A tryptophan sits just ahead of the Cys-Pro-Pro-Cys motif in thioredoxin from Saganbacteria, the target of this nanobody design. All structures and binding outcomes described here come from a prediction model, not from measurement.

Target sequence: MHNYQSTKGISDLSVALKSGRPVVVKLGADWCPPCRQMKPILTELKQELDGKAVILDLDIEKNRDLAKQFKVTLIPTTIFYDKSGKVKSVKVGFLSKQQIKRELGL

Starting nanobody: QVQLQESGGGLVQAGGSLRLSCAGSGRIISLHVAAWFRQAPGKEREFVSSIYQEFPIYVYRDSVKGRFTIARDNAANAVYLQMNSLKPEDTAVYYCAANEQRGALKYWGQGTQVTVSS

Backbone model:
């Protein structure tokens, strides 16, 4: 018997990168207006892409190591990992749902 | 106590550039956040750009990203907004705002008018 493997419950990047699915990480902050505009988009994508991709909305102040790794100076910044856990692309600034899906090849 | 004063506004043709300045007064050793907002007639005040000292981190309204640059000069106790490739839609009163602590913006300037003619 094969069970559907949900991805919407994954919240840890290291777990996400081992999921075998593409991973989308948005670095932002609650005090960042365009970051707040992306929140409902990411919530919808978590539902739409359940089992197909992992979507993480991470606070930059709580994820300083990741911010340093990618030398982030502007938020929101969105990092796209392929299903093997390798960085595919990094996009700076607000992204619409359509732009995120396009980057995922959807 | 911080008092903020904007300058550098004016009339410019579309495609042109302006540099807004926001000078603080009083004893400011460091501001945690500084921001620019704008308000066109009959519209609500909208966020344009901000800079957060830690990191530092920059934020831009999407419609100005790549055209506007926020910068800070700690020695002059000043914040700047370099506005390039101006469009008529950028016409507004521009306000500087700041706080020495993280949180709601505490100090506001009086505003400077930017008018972009087509």
């Amino acid at each position: 018997m094969h069970n559907y493997q949900s991805t919407k419950g994954i919240s840890d990047l290291s777990v996400a990168l081992k999921s075998g699915r593409p991973v989308v990480v948005k670095l932002g902050a609650d005090w960042c207006p365009p970051c707040r505009q992306m929140k409902p988009i990411l919530t919808e994508l978590k539902q739409e892409l359940d089992g197909k991709a992992v979507i993480l909305d991470l606070d930059i102040e709580k994820n300083r190591d990741l911010a340093k790794q990618f030398k982030v100076t502007l938020i929101p910044t969105t990092i796209f990992y392929d299903k093997s856990g390798k960085v595919k692309s990094v996009k700076v600034g607000f992204l619409s749902k359509q732009q995120i899906k396009r980057e995922l090849g959807l | 106590q911080v008092q903020l004063q904007e300058s550098g506004g004016g009339l410019v043709q579309a495609g042109g550039s302006l540099r807004l300045s926001c000078a603080g007064s009083g004893r400011i050793i460091s501001l945690h956040v500084a921001a620019w907002f704008r308000q066109a007639p009959g519209k609500e005040r909208e966020f344009v750009s901000s800079i957060y000292q830690e990191f530092p981190i920059y934020v831009y309204r999407d419609s100005v990203k790549g055209r506007f640059t926020i910068a800070r000069d700690n020695a002059a106790n000043a914040v700047y907004l370099q506005m390039n490739s101006l469009k008529p839609e950028d016409t507004a009163v521009y306000y500087c705002a700041a706080n020495e602590q993280r949180g709601a913006l505490k100090y506001w300037g009086q505003g400077t008018q930017v008018t972009v003619s087509s």

At the start, the binder's CDR2 loop pairs its backbone with target Thr73 and Ile75 and lies against target Trp31, Glu61 and Arg64. Each trial alters the working design, meaning the best so far. Residues are numbered sequentially along each chain.

Q: What does I57V do in CDR2?

A: The variant is predicted to bind worse and is dropped. Binder Ile57 rests against target Trp31, Thr73 and Ile75. Valine, one carbon shorter, may fill that space less well, though the variant cannot be reliably placed on the target.

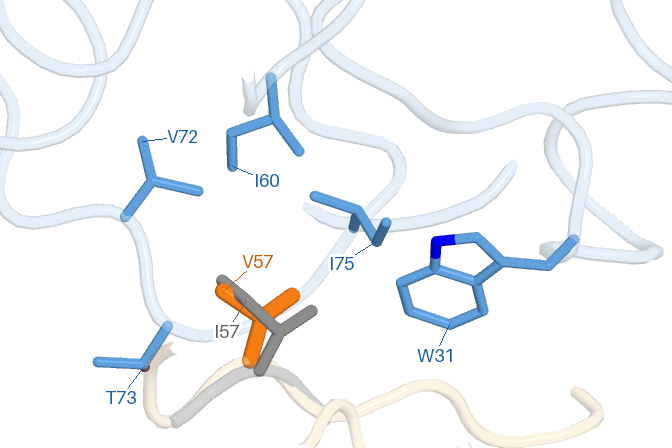
I57V beside target Trp31, Thr73 and Ile75, with the old side chain gray, the new one orange and target residues blue. Each close-up shows one of several predicted models, with close polar atoms joined by dashes; the text follows the consensus of the predictions, so the two can differ.

Q: What about Y52D in CDR2 with R102Y in CDR3?

A: This pair is predicted to bind far worse. Both original residues touch target Trp31, and binder Arg102 forms a salt bridge with target Glu61. No dependable complex emerges, but adding an acid while removing a positive charge plausibly disfavors approach to that glutamate.

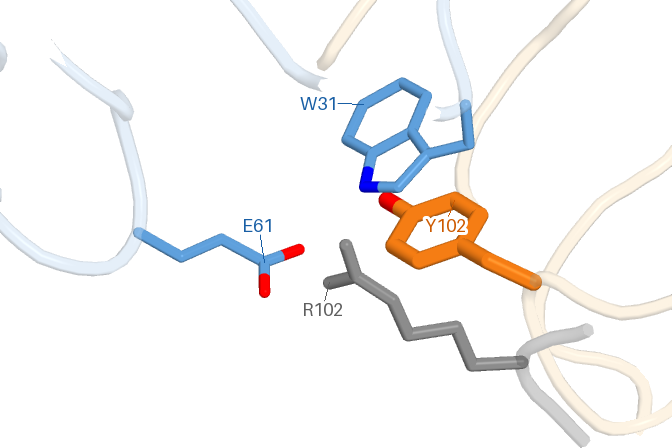
R102Y, overlaid on the earlier design's pose, near target Trp31 and Glu61.

Q: How do F55Y and V59G fare in CDR2?

A: Predicted binding is far worse, with no clear binding arrangement. Binder Phe55 leans on target Glu61 and Arg64, while Val59 nestles against target Cys32, Pro34 and Ile75. Glycine may empty that hydrophobic niche and loosen the backbone, although this trial cannot separate the substitutions.

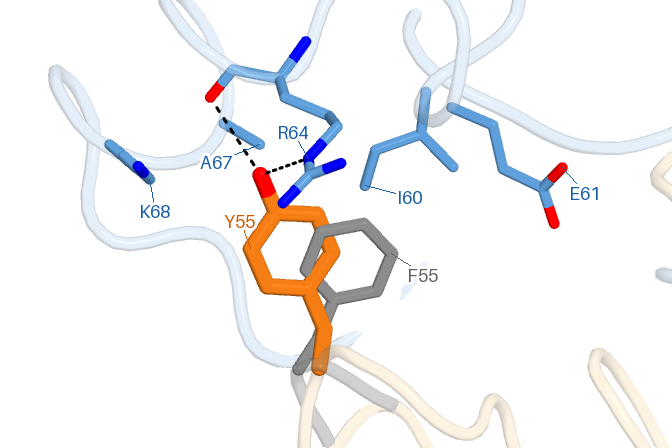
F55Y near target Ile60, Glu61 and Arg64.

Q: What follows from I57L and Y58L?

A: The variant is predicted to bind far worse. Binder Ile57 contacts target Trp31, Thr73 and Ile75, and neighboring Tyr58 supplies the backbone pairing. The leucines might fit this stretch poorly, but the modelled complex is too uncertain to tell.

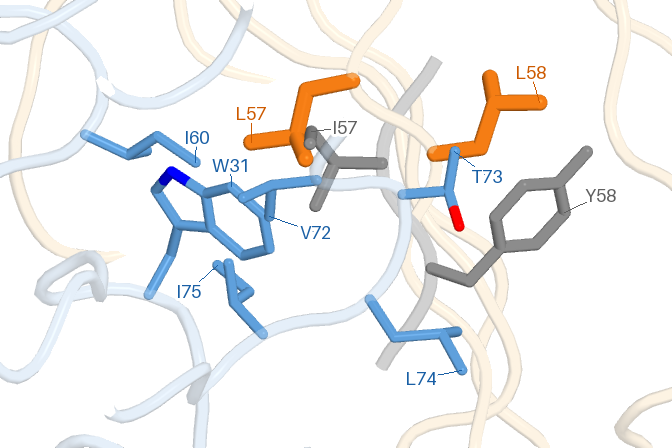
I57L and Y58L with target Trp31, Thr73, Leu74 and Ile75.

Q: What does L105Y do in CDR3?

A: It is predicted to bind better and enters the working design. Binder Leu105 has no consistent target contact, whereas tyrosine hydrogen-bonds to the backbone of target Trp31. Its longer reach and hydroxyl probably supply a new anchor.

Elsewhere, binder Val33 meets target Trp31, and binder His32 and Tyr52 gain hydrogen bonds to target Glu61 and Arg64, respectively. Some contacts go, including binder Arg102's salt bridge to Glu61.

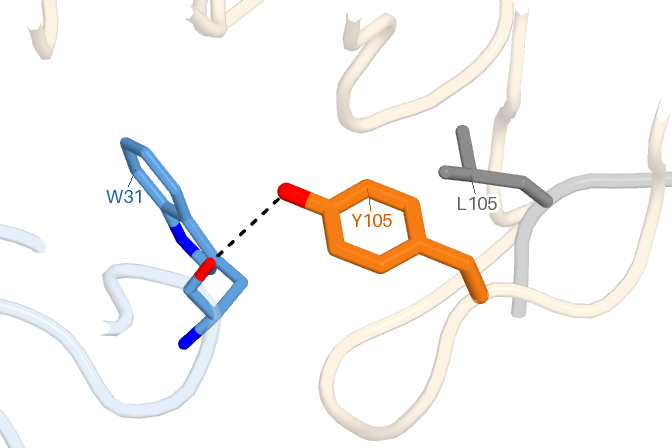
L105Y beside target Trp31.

Q: What happens with V59Y?

A: The design is predicted to bind far worse. Binder Val59 now fits among target Trp31, Cys32, Pro34 and Ile75. The variant has no trustworthy placement, and a likely reason is that tyrosine is too bulky for this niche.

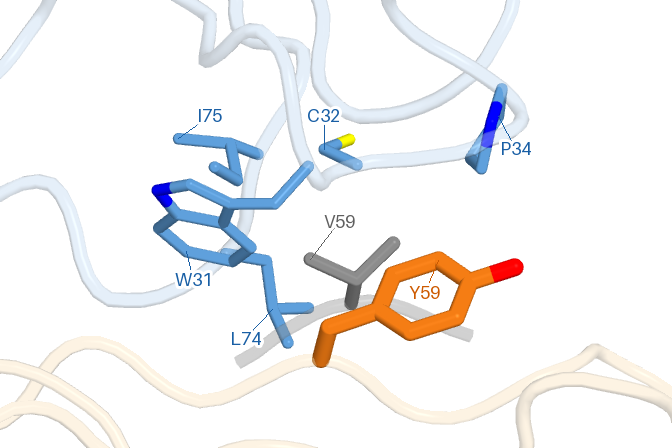
V59Y among target Trp31, Cys32, Pro34 and Ile75.

Q: How does F55E combine with Y58T?

A: Together they are predicted to bind worse. Binder Phe55 lies against target Arg64, but glutamate finds no lasting partner despite its complementary charge. Binder Thr58 keeps the backbone pairing and trades packing on target Thr73 for a hydrogen bond to its backbone. Lost aromatic packing may contribute, as may the loss of binder Tyr105's hydrogen bond.

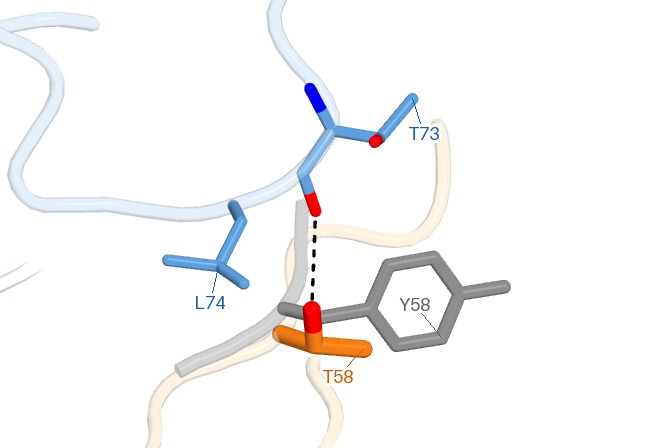
Y58T beside target Thr73 and Leu74.

Q: What comes of E54Q with Y58L?

A: Predicted binding is worse. At binder position 54, a salt bridge to target Arg64 becomes a hydrogen bond. Binder Leu58 preserves the backbone pairing and touches target Leu74 instead of Thr73. Since binder Tyr52 and Arg102 also gain interactions with target Glu61, the contacts do not clearly explain the decline.

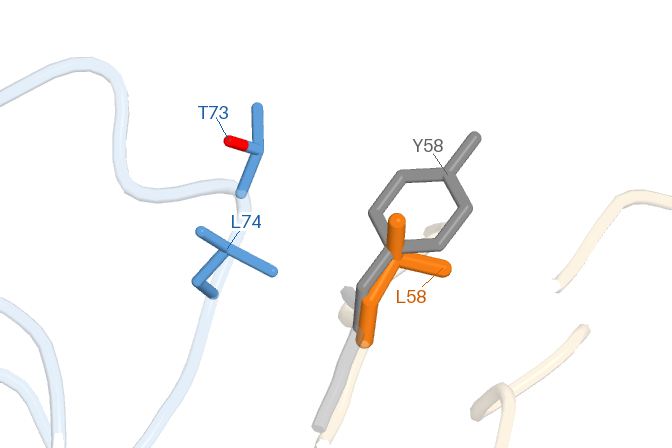
Y58L beside target Thr73 and Leu74.

Q: What if Y52D is paired with Y58T?

A: The result is predicted to bind far worse. Binder Tyr52 touches target Trp31, Ile60 and Glu61 and hydrogen-bonds to Arg64. Aspartate gives these up and puts a negative charge near Glu61, which also loses its bond to binder His32. Binder Thr58 retains the backbone pairing, so repulsion and lost packing are plausible causes.

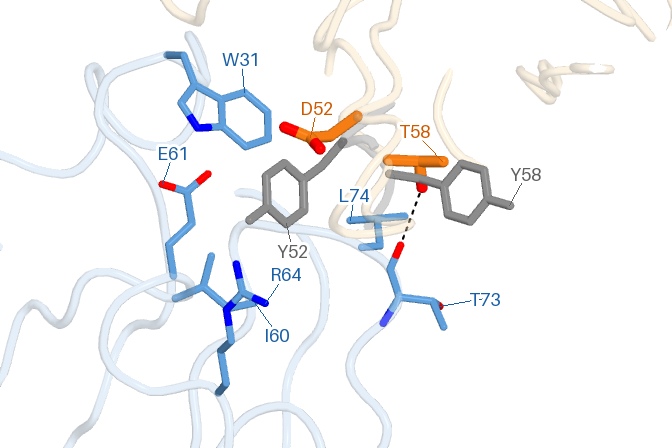
Y52D and Y58T with target Trp31, Glu61, Arg64 and Thr73.

Q: What about V33A in CDR1 with Y52N?

A: This pair is predicted to bind better, and both are carried forward. Binder Ala33 and Asn52 still touch target Trp31, and the neutral asparagine hydrogen-bonds to target Glu61, where tyrosine bonded to Arg64.

Binder Ser50 and Ile57 now reach Trp31 too, although binder Glu54 loses its salt bridge. Smaller side chains may let the tryptophan settle closer, but neither substitution can be credited alone.

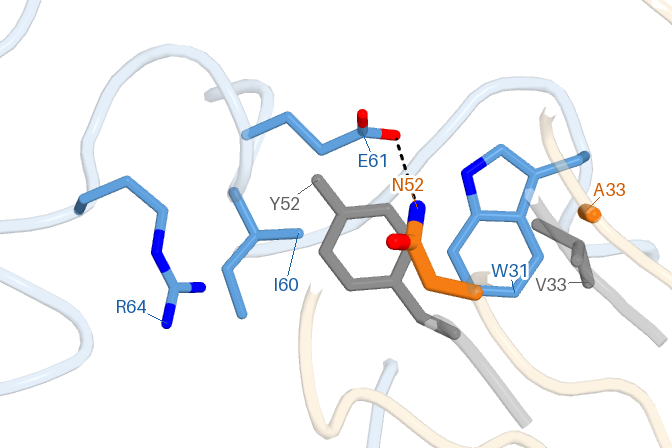
V33A and Y52N with target Trp31, Ile60, Glu61 and Arg64.

Q: How do A33I and, in CDR3, G103Y fare?

A: They are predicted to bind worse. Binder Ile33 keeps contact with target Trp31, and Tyr103 rests on target Asp30, which glycine only grazes. However, binder Ser50 parts from Trp31 and binder Arg102 from Asp30, suggesting that the added bulk displaces neighbors.

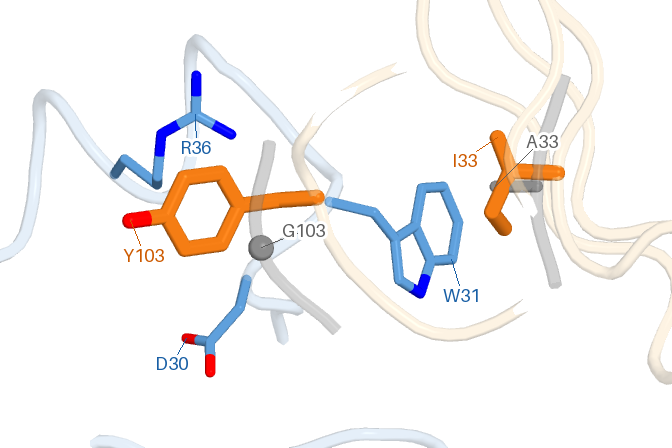
A33I and G103Y near target Asp30, Trp31 and Arg36.

Q: What does P56D do in CDR2?

A: The variant is predicted to bind worse. Proline and aspartate both merely brush target Thr73. Some contacts appear elsewhere, but binder Ala33 and Ser50 leave target Trp31, and binder His32 loses target Glu61. Proline's rigid ring may help by holding the loop in shape.

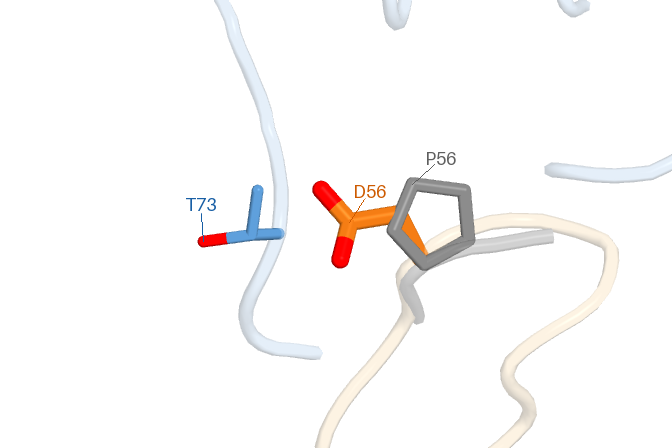
P56D beside target Thr73.

Q: What follows from H32R in CDR1 with E54K?

A: The combination is predicted to bind better, so both join the working design. Binder His32 touches target Trp31 and hydrogen-bonds to Glu61. Arginine keeps that packing and forms salt bridges with target Asp30, Asp59 and Glu61, an acidic patch suited to its long, positive side chain.

Neither residue at binder position 54 holds a stable contact, though the charge reversal could help from a distance. The salt bridges offer the likelier explanation, but are not tested alone.

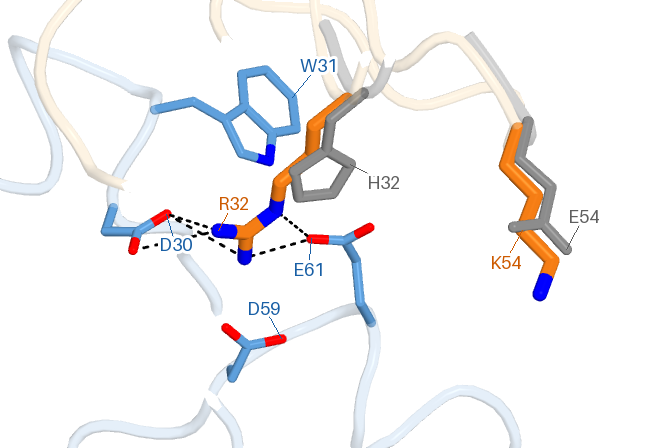
H32R and E54K with target Asp30, Trp31, Asp59 and Glu61.

Q: What happens with F55Y and Y58R?

A: Predicted binding is about the same, and the working design stays as it is. Binder Tyr55 lies against target Glu61 and Arg64 just as phenylalanine does. Binder Arg58 loses packing on target Thr73 but keeps the backbone pairing, which may be why it is tolerated.

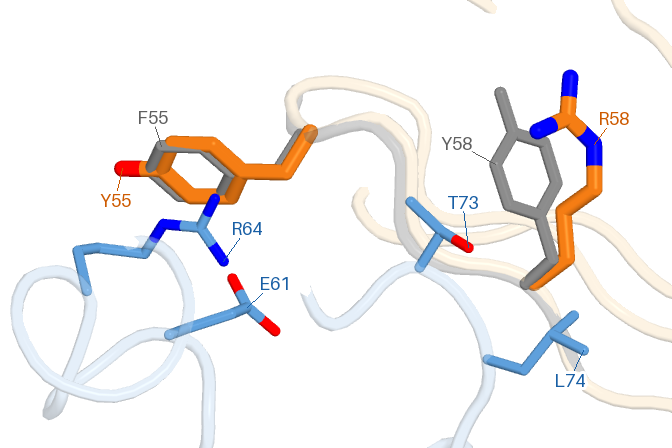
F55Y and Y58R with target Glu61, Arg64, Thr73 and Leu74.

Q: And with F55S and Y58L?

A: This variant is predicted to bind worse. Binder Ser55 loses the ring's contacts with target Glu61 and Arg64, while Leu58 retains only its backbone pairing. Binder Arg32 also loses its bridge to target Asp59. Serine is probably too short, though leucine may share the cost.

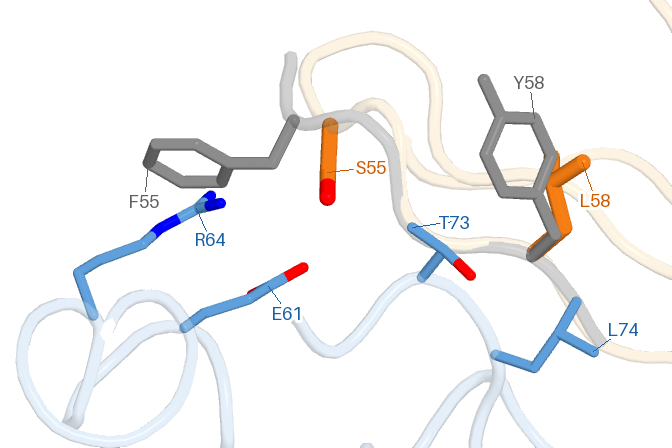
F55S and Y58L with target Glu61, Arg64, Thr73 and Leu74.

Q: What do S50Y and N52P do in CDR2?

A: They are predicted to bind far worse, leaving no reliable complex. Binder Ser50 and Asn52 both border target Trp31. Tyrosine could crowd it, while proline cannot reproduce asparagine's hydrogen bond to target Glu61 and may distort the loop.

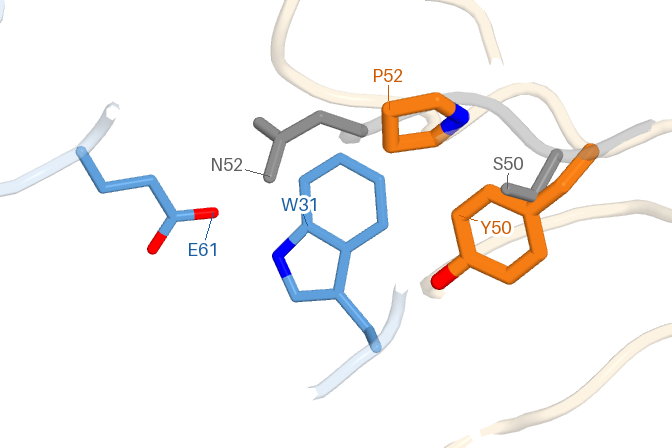
S50Y and N52P near target Trp31 and Glu61.

Q: How does S50Y combine with Y105D?

A: Predicted binding is far worse, and the binder's placement is uncertain. Binder Ser50 and Tyr105 both touch target Trp31, with Tyr105 also bonding to its backbone. Aspartate probably cannot reach as far, and tyrosine at position 50 may be too large.

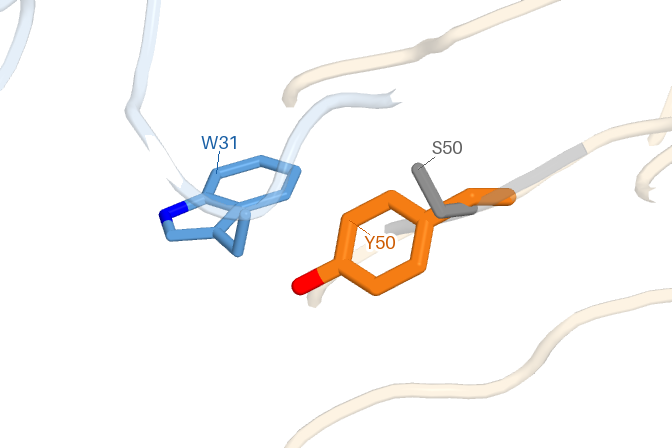
S50Y beside target Trp31.

Q: What comes of S50E with Y58N?

A: The pair is predicted to bind far worse. Glutamate puts a longer, charged side chain where binder Ser50 meets target Trp31, and asparagine removes the ring resting on target Thr73. Burying a charge may be costly, but there is no credible complex to confirm this.

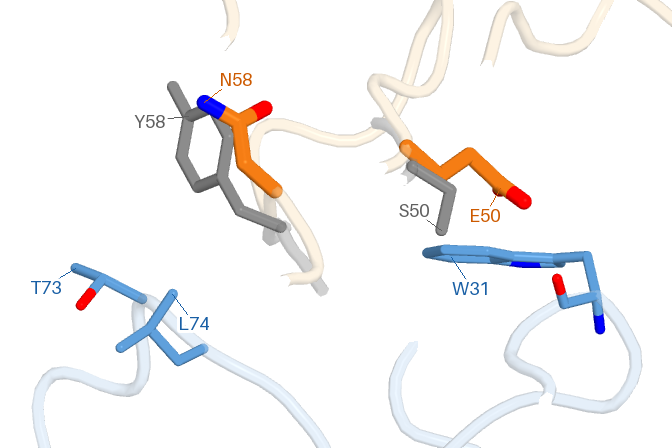
S50E and Y58N with target Trp31, Thr73 and Leu74.

The best design overall comes from trial 13 and carries H32R, V33A, Y52N, E54K and L105Y. It is predicted to bind far better than the starting nanobody.

Final sequence: QVQLQESGGGLVQAGGSLRLSCAGSGRIISLRAAAWFRQAPGKEREFVSSINQKFPIYVYRDSVKGRFTIARDNAANAVYLQMNSLKPEDTAVYYCAANEQRGAYKYWGQGTQVTVSS

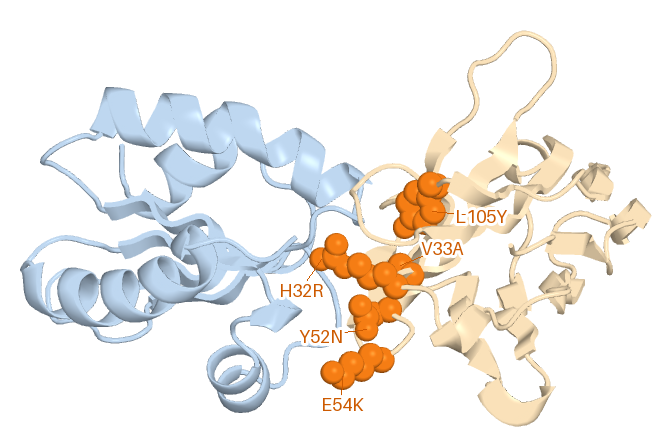
The whole final complex, with the target pale blue, the binder pale orange and side chains that differ from the start as orange spheres.

The predictions favor a binder that surrounds target Trp31 using all its CDR loops. That means small side chains at binder positions 33 and 50, a compact, neutral hydrogen-bonding residue at 52, and tyrosine at 105 to reach the tryptophan's backbone. Arginine at binder position 32 complements target Asp30, Asp59 and Glu61.

Along CDR2, they favor isoleucine at 57 and valine at 59 for hydrophobic fit, proline at 56, and an aromatic ring at 55. Position 58 pairs with target Thr73 and Ile75 through its backbone, and its side chain is never tested alone. Binder framework residues Phe47 and Tyr60 extend the interface over target Pro33, Pro34 and Leu74.

The predictions argue against shortening binder Ile57 or putting a large ring at 59. From paired substitutions, and so less certainly, they also disfavor glycine at 59, bulk at 33 or 50, loss of the ring at 55, and acidic side chains at 50, 52 or 105.